Client: My target is the PTS lactose/cellobiose transporter subunit IIA from Dielma fastidiosa, and my starting design is a 67-residue minibinder. How does it sit?

Target: MDLELQLKTAMKMISLSGDGRCQIQTALNYMMEGKIDAAADELNKANELIKEAHIIQTQVIQKAMAKENKESAELLFAHAQDTLMTINSEYNTAVQMMAMYQLLNARLCRLEDALFEKDK

Starting binder: SPMYEEGMRLARRLKKVLRRMREAGGDDDDEELNDELLALILEIIPYFDRVVDNGEPELIDDFADAL

Predicted structure:
């Protein structure tokens, strides 16, 4: 049934986006521990999941332009798009947080180095 | 888990609505079934939000597999 497939496709967008959020959260935890390389690896995994969800979104949009859809399927798909865009924004923010952490950490290291020289 | 059990209850309800729509011959004129489906999707959306917020997105895959 075309309707059932449409609903399941929207559900997959939501679950892939959710998997991406789990990786983003893991990356943020690594950042708090100062493990920047591990955080970057997790953000890369999150990006791949988000890309997969975007591919599905594009495929559904192309098919929807050719077909009439039930309101309920369009509603779930609209929600799936909202979920995907929100989590994609969280990814972009996490990347900027990593850059900000690295900048602040470098400044702290310089201050710590200066303090050790002063205590010599 | 309670989240898993809630999802299975919702999935069973959705499965029944989808079956009834197939038995109606796929005719989109059944306004009552269409309204019932829409109302159920509105219950399912907040459940999916909680599942994602809880870090358990695999439960959505379980939901889909149960259909």
């Amino acid at each position: 049934m075309d309707l059932e497939l449409q609903l399941k496709t929207a559900m997959k967008m939501i679950s892939l986006s959710g998997d991406g959020r789990c990786q983003i959260q893991t990356a943020l935890n690594y950042m708090m521990e100062g493990k920047i390389d591990a955080a970057a690896d997790e953000l890369n995994k999150a990006n791949e999941l988000i890309k997969e969800a975007h591919i599905i979104q594009t495929q559904v949009i192309q098919k929807a332009m050719a077909k009439e859809n039930k309101e309920s399927a369009e509603l779930l798909f609209a929600h799936a798009q909202d979920t995907l865009m929100t989590i994609n924004s969280e990814y972009n923010t996490a990347v900027q947080m990593m850059a900000m952490y690295q900048l602040l950490n470098a400044r702290l290291c310089r201050l710590e180095d200066a303090l050790f020289e002063k205590d010599k | 888990s309670p989240m898993y059990e809630e999802g299975m209850r919702l999935a069973r309800r959705l499965k029944k609505v989808l079956r009834r729509m197939r038995e109606a011959g796929g005719d989109d004129d059944d306004e009552e079934l269409n309204d019932e489906l829409l109302a159920l999707i509105l219950e399912i959306i907040p459940y999916f939000d909680r599942v994602v917020d809880n870090g358990e997105p695999e439960l959505i895959d379980d939901f889909a597999d149960a259909l």

Consultant: All the structures and binding effects here come from computation, not measurement. The binder's three helices rest against a largely helical site. Its first helix meets target Leu3 and Glu4. The second runs along target Ser72, Leu75 and His79 toward Arg21, and the third covers target Met11 through Cys22. Each step is compared with the reference, the best design so far.

Client: What's the likely effect of p.Leu18Val?

Consultant: Likely a large loss in binding. Binder Leu18 rests against target Leu3 and Glu4, but with valine no reliable bound arrangement emerges. The shorter, branched side chain may lack the reach, and it suits helices less well.

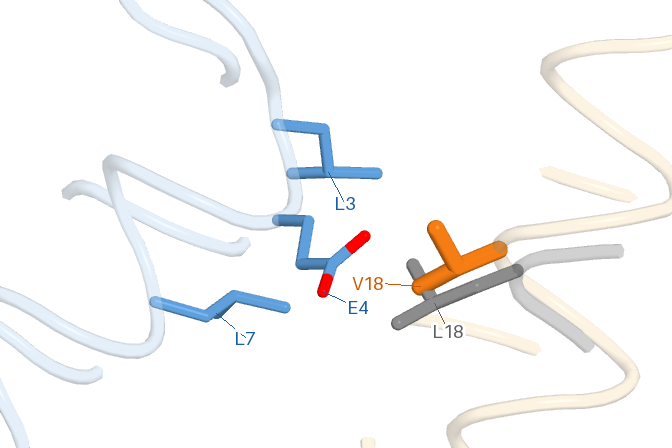
Close-up of p.Leu18Val near target Leu3, Glu4 and Leu7, with the old side chain gray, the new one orange and target residues blue. Only one of the repeated predictions is pictured each time, with dashes for its possible hydrogen bonds; a bond that most other predictions lack is treated as absent in the text.

Client: Will p.Asp28Glu+p.Ile45Val let the binder engage the target more strongly?

Consultant: No, less strongly, the prediction says. The binder's loop residue 28 loses its salt bridge to target Lys70. In the second helix, Val45 keeps target His79 but gives up Leu75. Either mutation could be responsible.

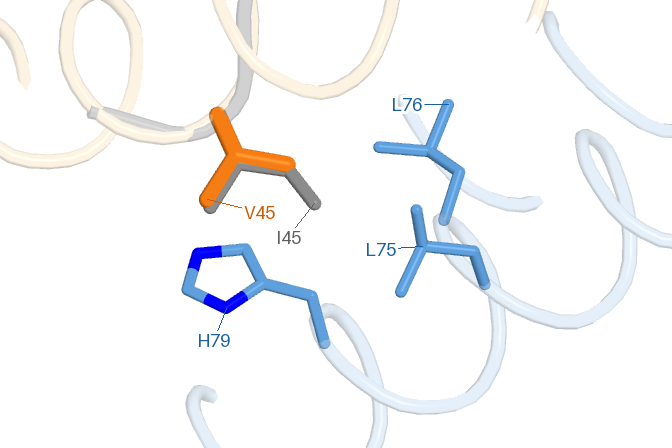
Close-up of p.Ile45Val with target Leu75, Leu76 and His79.

Client: Summarise the binding consequence of p.Val52Asp.

Consultant: Sharply reduced binding is predicted. Binder Val52, in the second helix, lies against target Gly18 and Arg21, whereas the variant cannot be placed with confidence. Despite the nearby arginine, burying a charge in this snug spot is probably costly.

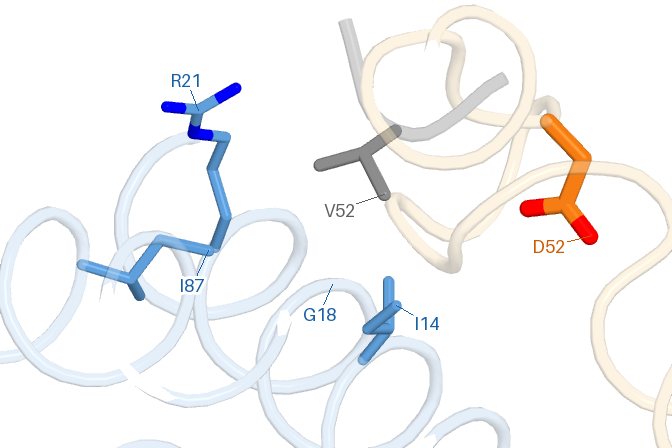
Close-up of p.Val52Asp, laid onto the earlier design's pose, with target Ile14, Gly18, Arg21 and Ile87.

Client: What should I expect from p.Asp28Gly+p.Val52Ala?

Consultant: Likely a large loss, again without a dependable model of the complex. Glycine removes the binder charge that pairs with target Lys70, and alanine offers less bulk against target Gly18 and Arg21. Their shares cannot be separated.

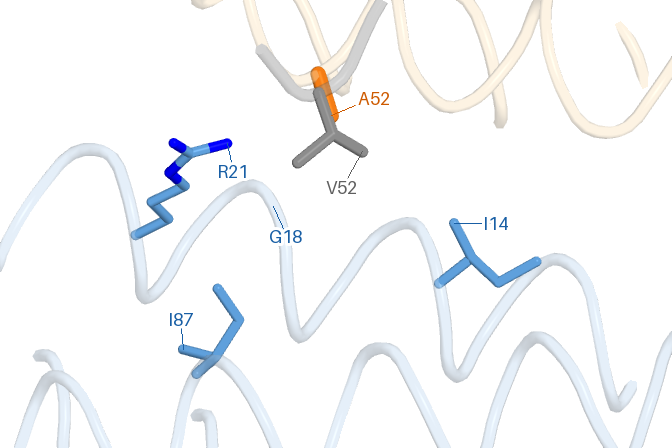
Close-up of p.Val52Ala with target Ile14, Gly18, Arg21 and Ile87.

Client: Will p.Arg9Lys+p.Glu56Ala strengthen engagement?

Consultant: Yes, stronger binding is predicted, and this becomes the reference. Neither binder position, 9 in the first helix or 56 in a loop, touches the target consistently before or after. The contacts don't explain the gain.

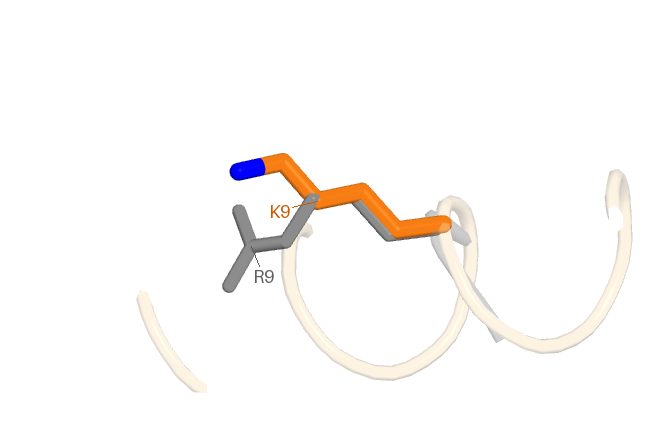
Close-up of p.Arg9Lys, with no target residue near enough to be drawn.

Client: Summarise what p.Pro57Tyr does to binding.

Consultant: Much reduced binding is expected. Binder Pro57 starts the third helix, nestled against target Ser15, Gly18, Asp19 and Cys22. Tyrosine keeps all but Ser15, and binder Asp28 regains its bridge to target Lys70. Proline's compact, rigid ring probably fits here better than a bulky aromatic one.

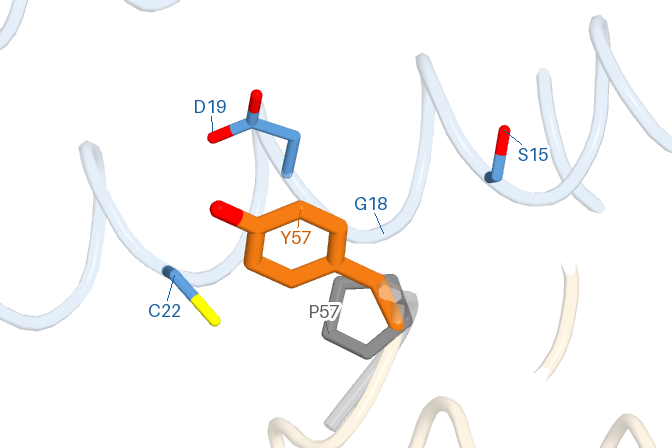
Close-up of p.Pro57Tyr with target Ser15, Gly18, Asp19 and Cys22.

Client: What's the likely effect of p.Ile45Gln?

Consultant: Likely a gain, making this the new reference. Binder Ile45 lies against target Leu75 and His79. Glutamine keeps the His79 contact and hydrogen-bonds to the Leu75 backbone, which neither isoleucine nor valine's side chain can do. That plausibly explains the gain. Meanwhile, target Lys70 trades a hydrogen bond with binder Asn34 for the salt bridge with binder Asp28.

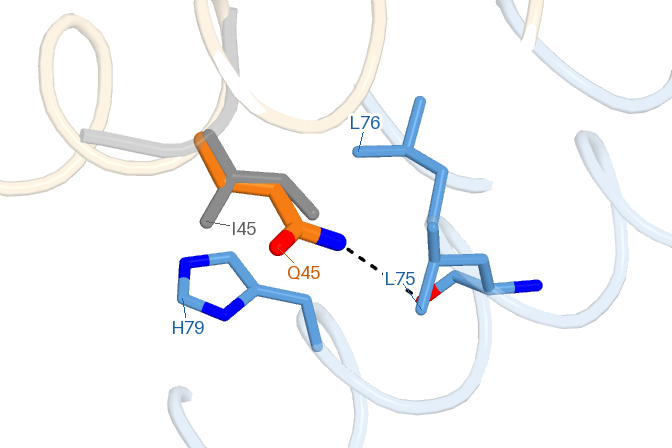
Close-up of p.Ile45Gln with target Leu75, Leu76 and His79.

Client: Will p.Asn34Met+p.Pro57Gly make the binder hold more strongly?

Consultant: No, far less strongly in the prediction. In the second helix, binder residue 34 goes from grazing target Lys70 to resting on Ser72. Gly57 exchanges proline's packing for a backbone hydrogen bond to target Ser15. Binder Val52 picks up target Thr83, but binder Met21 and Asp28 leave target Lys70, and binder Leu37 leaves target Ser72. Losing proline may matter, though this pair cannot prove it.

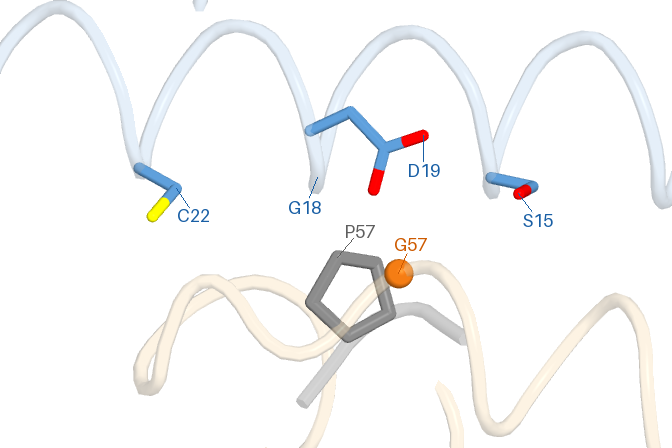
Close-up of p.Pro57Gly with target Ser15, Gly18, Asp19 and Cys22.

Client: Summarise the binding consequence of p.Leu18Lys.

Consultant: Greatly reduced binding is predicted. Binder Lys18 forms a salt bridge with target Glu4 but abandons Leu3 and Leu7, both touched by leucine in this reference. Binder Arg22 loses its own bridge to Glu4, and binder Met21 leaves target Lys70. The variant seems to sacrifice hydrophobic packing merely to replace one charge pair with another.

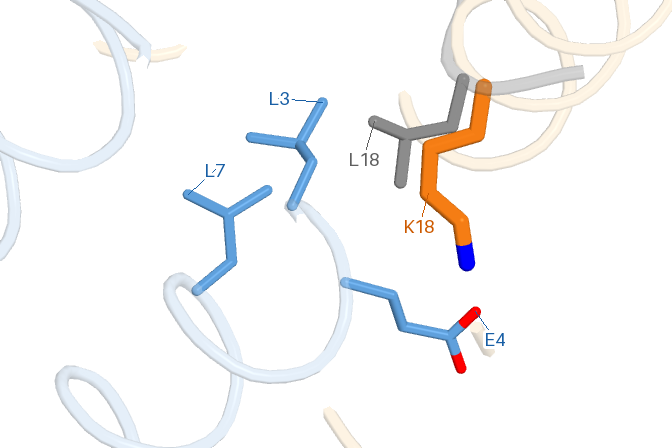
Close-up of p.Leu18Lys with target Leu3, Glu4 and Leu7.

Client: What is p.Asp53Tyr likely to do?

Consultant: Likely a large loss. Binder Asp53, late in the second helix, forms a salt bridge with target Arg21, which tyrosine only brushes. Binder Val52 also loses Arg21, and binder Met21 loses target Lys70. A bulky, uncharged ring appears to suit this spot poorly.

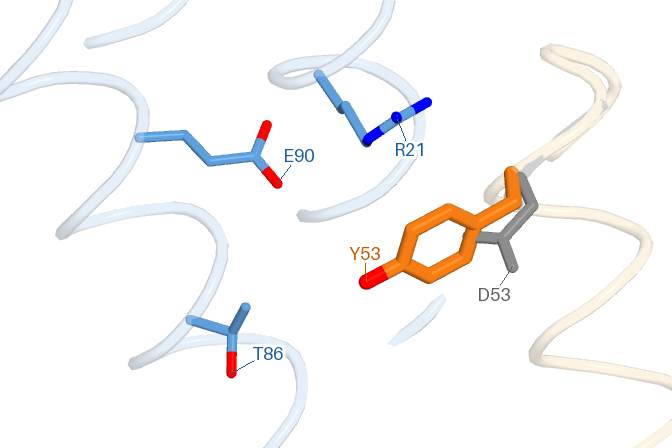
Close-up of p.Asp53Tyr with target Arg21, Thr86 and Glu90.

Client: Will p.Leu37Asn+p.Leu38Phe tighten engagement?

Consultant: No, weaker binding is expected. Both second-helix leucines touch target Ser72. Binder Asn37 hydrogen-bonds to it instead, while Phe38 keeps target Glu71 and swaps Ser72 for Leu75. Binder Ile41 adds target Leu7. The new contacts apparently don't repay the lost leucine packing, but neither mutation can be singled out.

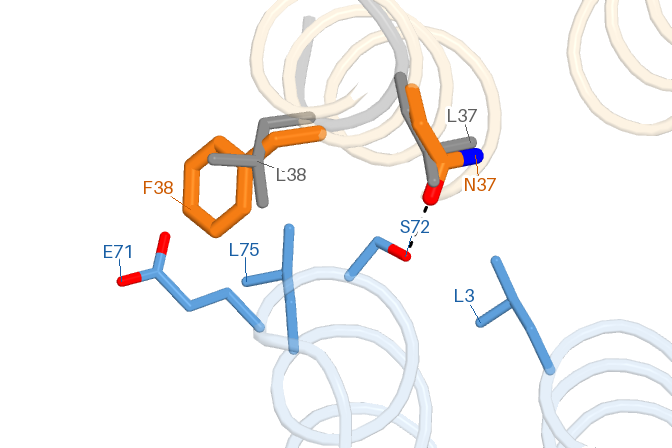
Close-up of p.Leu37Asn+p.Leu38Phe with target Leu3, Glu71, Ser72 and Leu75.

Client: Summarise the consequence of p.Leu42Gln.

Consultant: Enhanced binding is predicted, so it joins the reference. Binder residue 42, in the second helix, leans on target Leu75 both before and after, leaving the gain unexplained by contacts. Perhaps glutamine preserves the packing while presenting a polar tip to water.

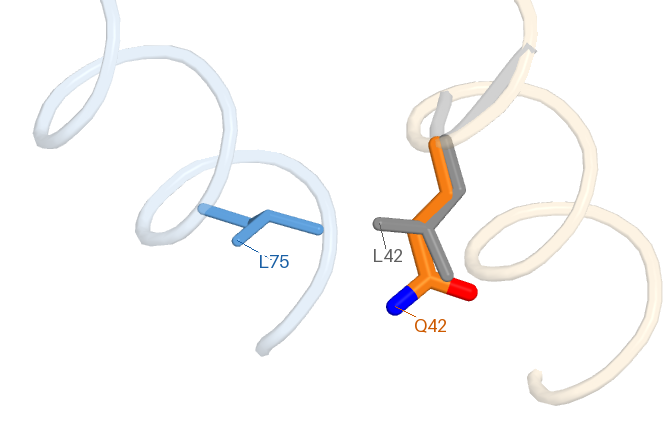
Close-up of p.Leu42Gln with target Leu75.

Client: What's the likely effect of p.Asn34Ser+p.Gln42Ile?

Consultant: Likely a large loss. Binder residue 34 gives up its faint touch on target Lys70, and binder Met21 loses Lys70 too. Binder Ile42 scarcely reaches target Leu75. Branching close to the backbone may fit worse than leucine or glutamine, although the serine could also contribute.

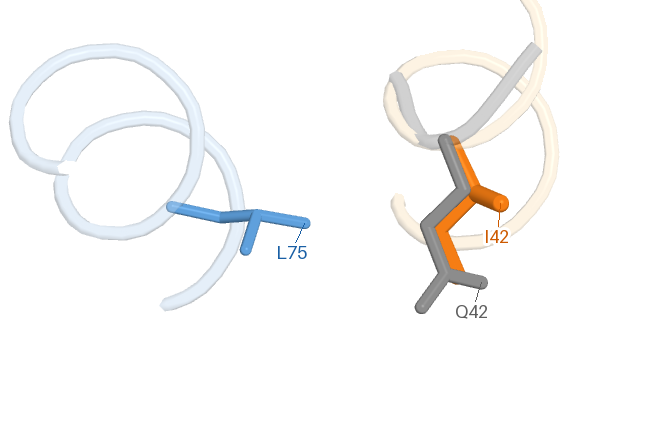
Close-up of p.Gln42Ile with target Leu75.

Client: Will p.Phe48Ile+p.Asp49Tyr engage the target more strongly?

Consultant: No, less strongly, by prediction. In the second helix, binder Phe48 spans target Met11, Ile14 and Leu76; isoleucine keeps only Ile14 and adds His79. Binder Tyr49 just skims His79, where aspartate makes a hydrogen bond. Binder Val52 and Asp53 also lose their contacts, suggesting that the pair loosens this end of the helix.

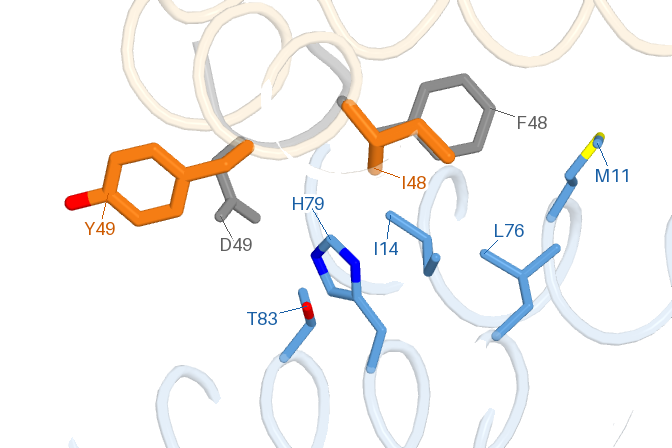
Close-up of p.Phe48Ile+p.Asp49Tyr with target Met11, Ile14, Leu76, His79 and Thr83.

Client: Summarise the effect of p.Val52Ile on binding.

Consultant: Essentially unaltered binding is predicted, so the reference stays. Binder Ile52 keeps target Gly18 and Arg21 and adds Ile14. Binder Leu18 and Ala64 pick up target Leu7 and Met11, respectively. However, binder Pro57 loses target Ser15, and binder Asp61 nears the like-charged target Asp19. These shifts may cancel out.

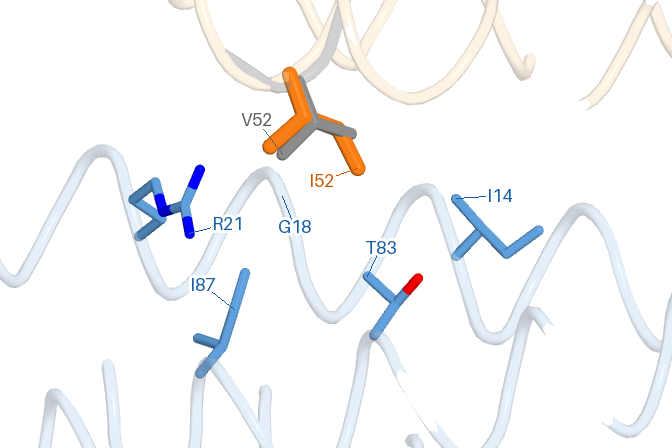
Close-up of p.Val52Ile with target Ile14, Gly18, Arg21, Thr83 and Ile87.

Client: What's the likely effect of p.Leu18Phe?

Consultant: Likely no real change, and leucine is kept. Binder Phe18 retains target Glu4 and trades Leu3 for Leu7, which binder Ile41 also reaches. Alongside the valine and lysine results, this suggests the position needs a sizeable hydrophobic side chain.

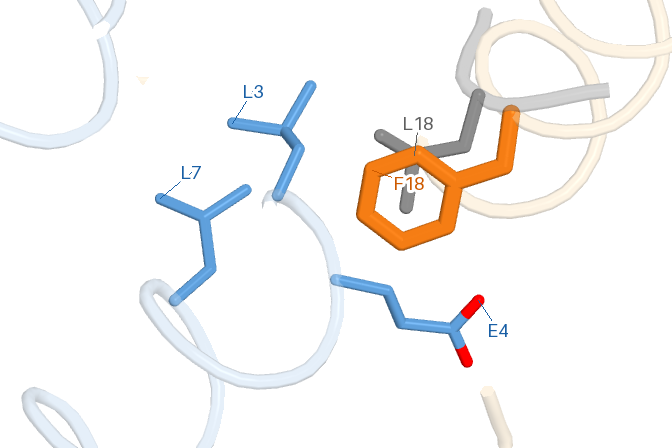
Close-up of p.Leu18Phe with target Leu3, Glu4 and Leu7.

Client: Will p.Leu18Val+p.Phe48Tyr give stronger engagement?

Consultant: No, far weaker binding is predicted, with no trustworthy placement on the target. Tyrosine adds a hydroxyl where binder Phe48 meets hydrophobic target Met11, Ile14 and Leu76. But p.Leu18Val alone has the same outcome in the starting design, so tyrosine's effect remains unknown.

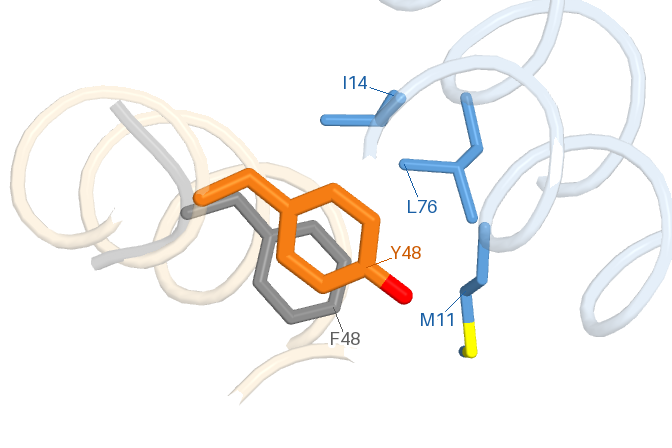
Close-up of p.Phe48Tyr, laid onto the earlier design's pose, with target Met11, Ile14 and Leu76.

Client: Summarise the binding consequence of p.Asp53Glu.

Consultant: About unaltered binding is expected, and aspartate stays. Binder Glu53 makes only glancing contact with target Arg21, and binder Val52 loses that arginine. The salt bridge itself therefore seems dispensable. Keeping the negative charge, or avoiding a bulky ring, may explain why glutamate fares better than tyrosine.

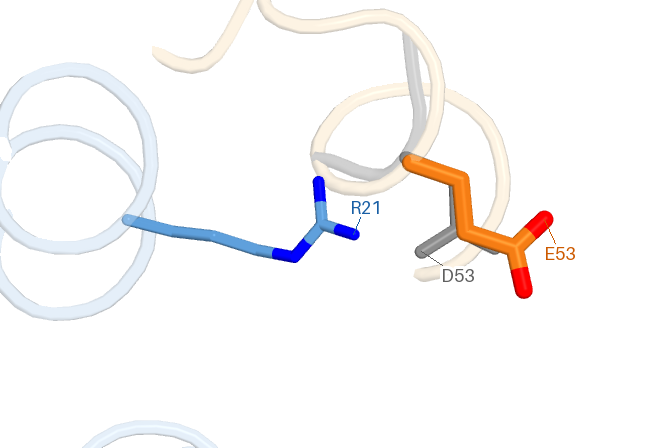
Close-up of p.Asp53Glu with target Arg21.

Client: What is p.Asp49Leu likely to do?

Consultant: Likely a large loss. Binder Asp49 hydrogen-bonds to target His79, whereas leucine makes no lasting contact. Binder Asp61 also approaches the like-charged target Asp19. Together with the Tyr49 variant, this suggests His79 favors a polar partner here.

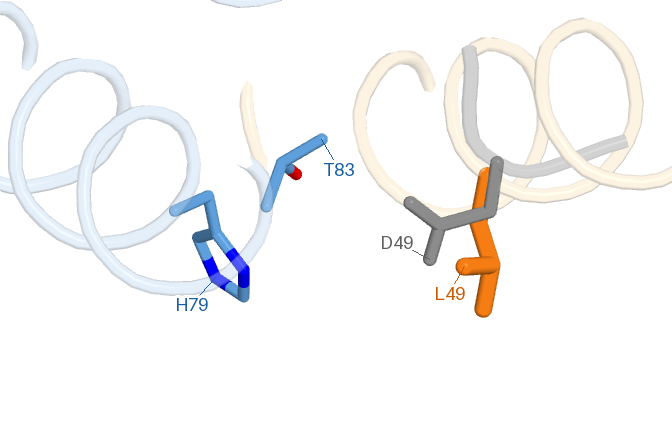
Close-up of p.Asp49Leu with target His79 and Thr83.

Client: Which design comes out best overall?

Consultant: The one carrying p.Arg9Lys+p.Leu42Gln+p.Ile45Gln+p.Glu56Ala. It is predicted to bind far better than the start, with a confidently modelled interface.

Final binder: SPMYEEGMKLARRLKKVLRRMREAGGDDDDEELNDELLALIQEIQPYFDRVVDNGAPELIDDFADAL

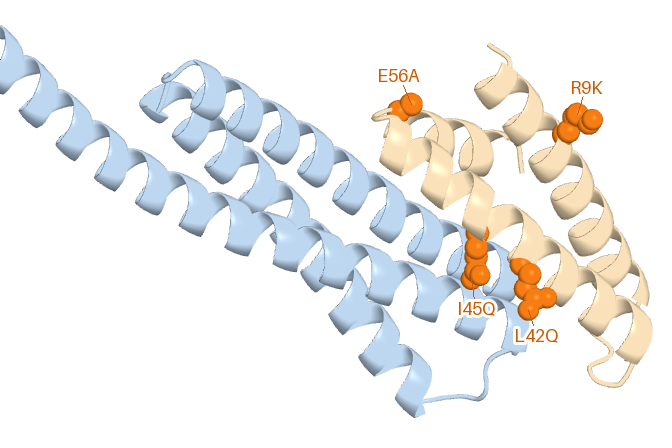
The whole final complex, with the target pale blue, the binder pale orange and the side chains that differ from the start as orange spheres.

Client: So what does this target want from a binder?

Consultant: The predictions favor hydrophobic anchors with well-placed polar groups between them. Binder position 18 suits leucine or phenylalanine near target Leu3, Glu4 and Leu7. Position 52 suits valine or isoleucine against target Gly18 and Arg21, with compact Pro57 nearby. Keeping Phe48 on target Met11, Ile14 and Leu76, and Leu37 and Leu38 by target Ser72, also looks preferable, though that evidence comes from paired mutations.

Along target Leu75 and His79, the predictions favor binder Gln42, Gln45 and Asp49, the last two forming hydrogen bonds. Binder position 53 accepts either acidic residue beside target Arg21.

They disfavor valine or lysine at binder position 18, aspartate at 52, leucine at 49, and tyrosine at 53 or 57. A new hydrogen bond or salt bridge tends not to pay when it costs existing packing.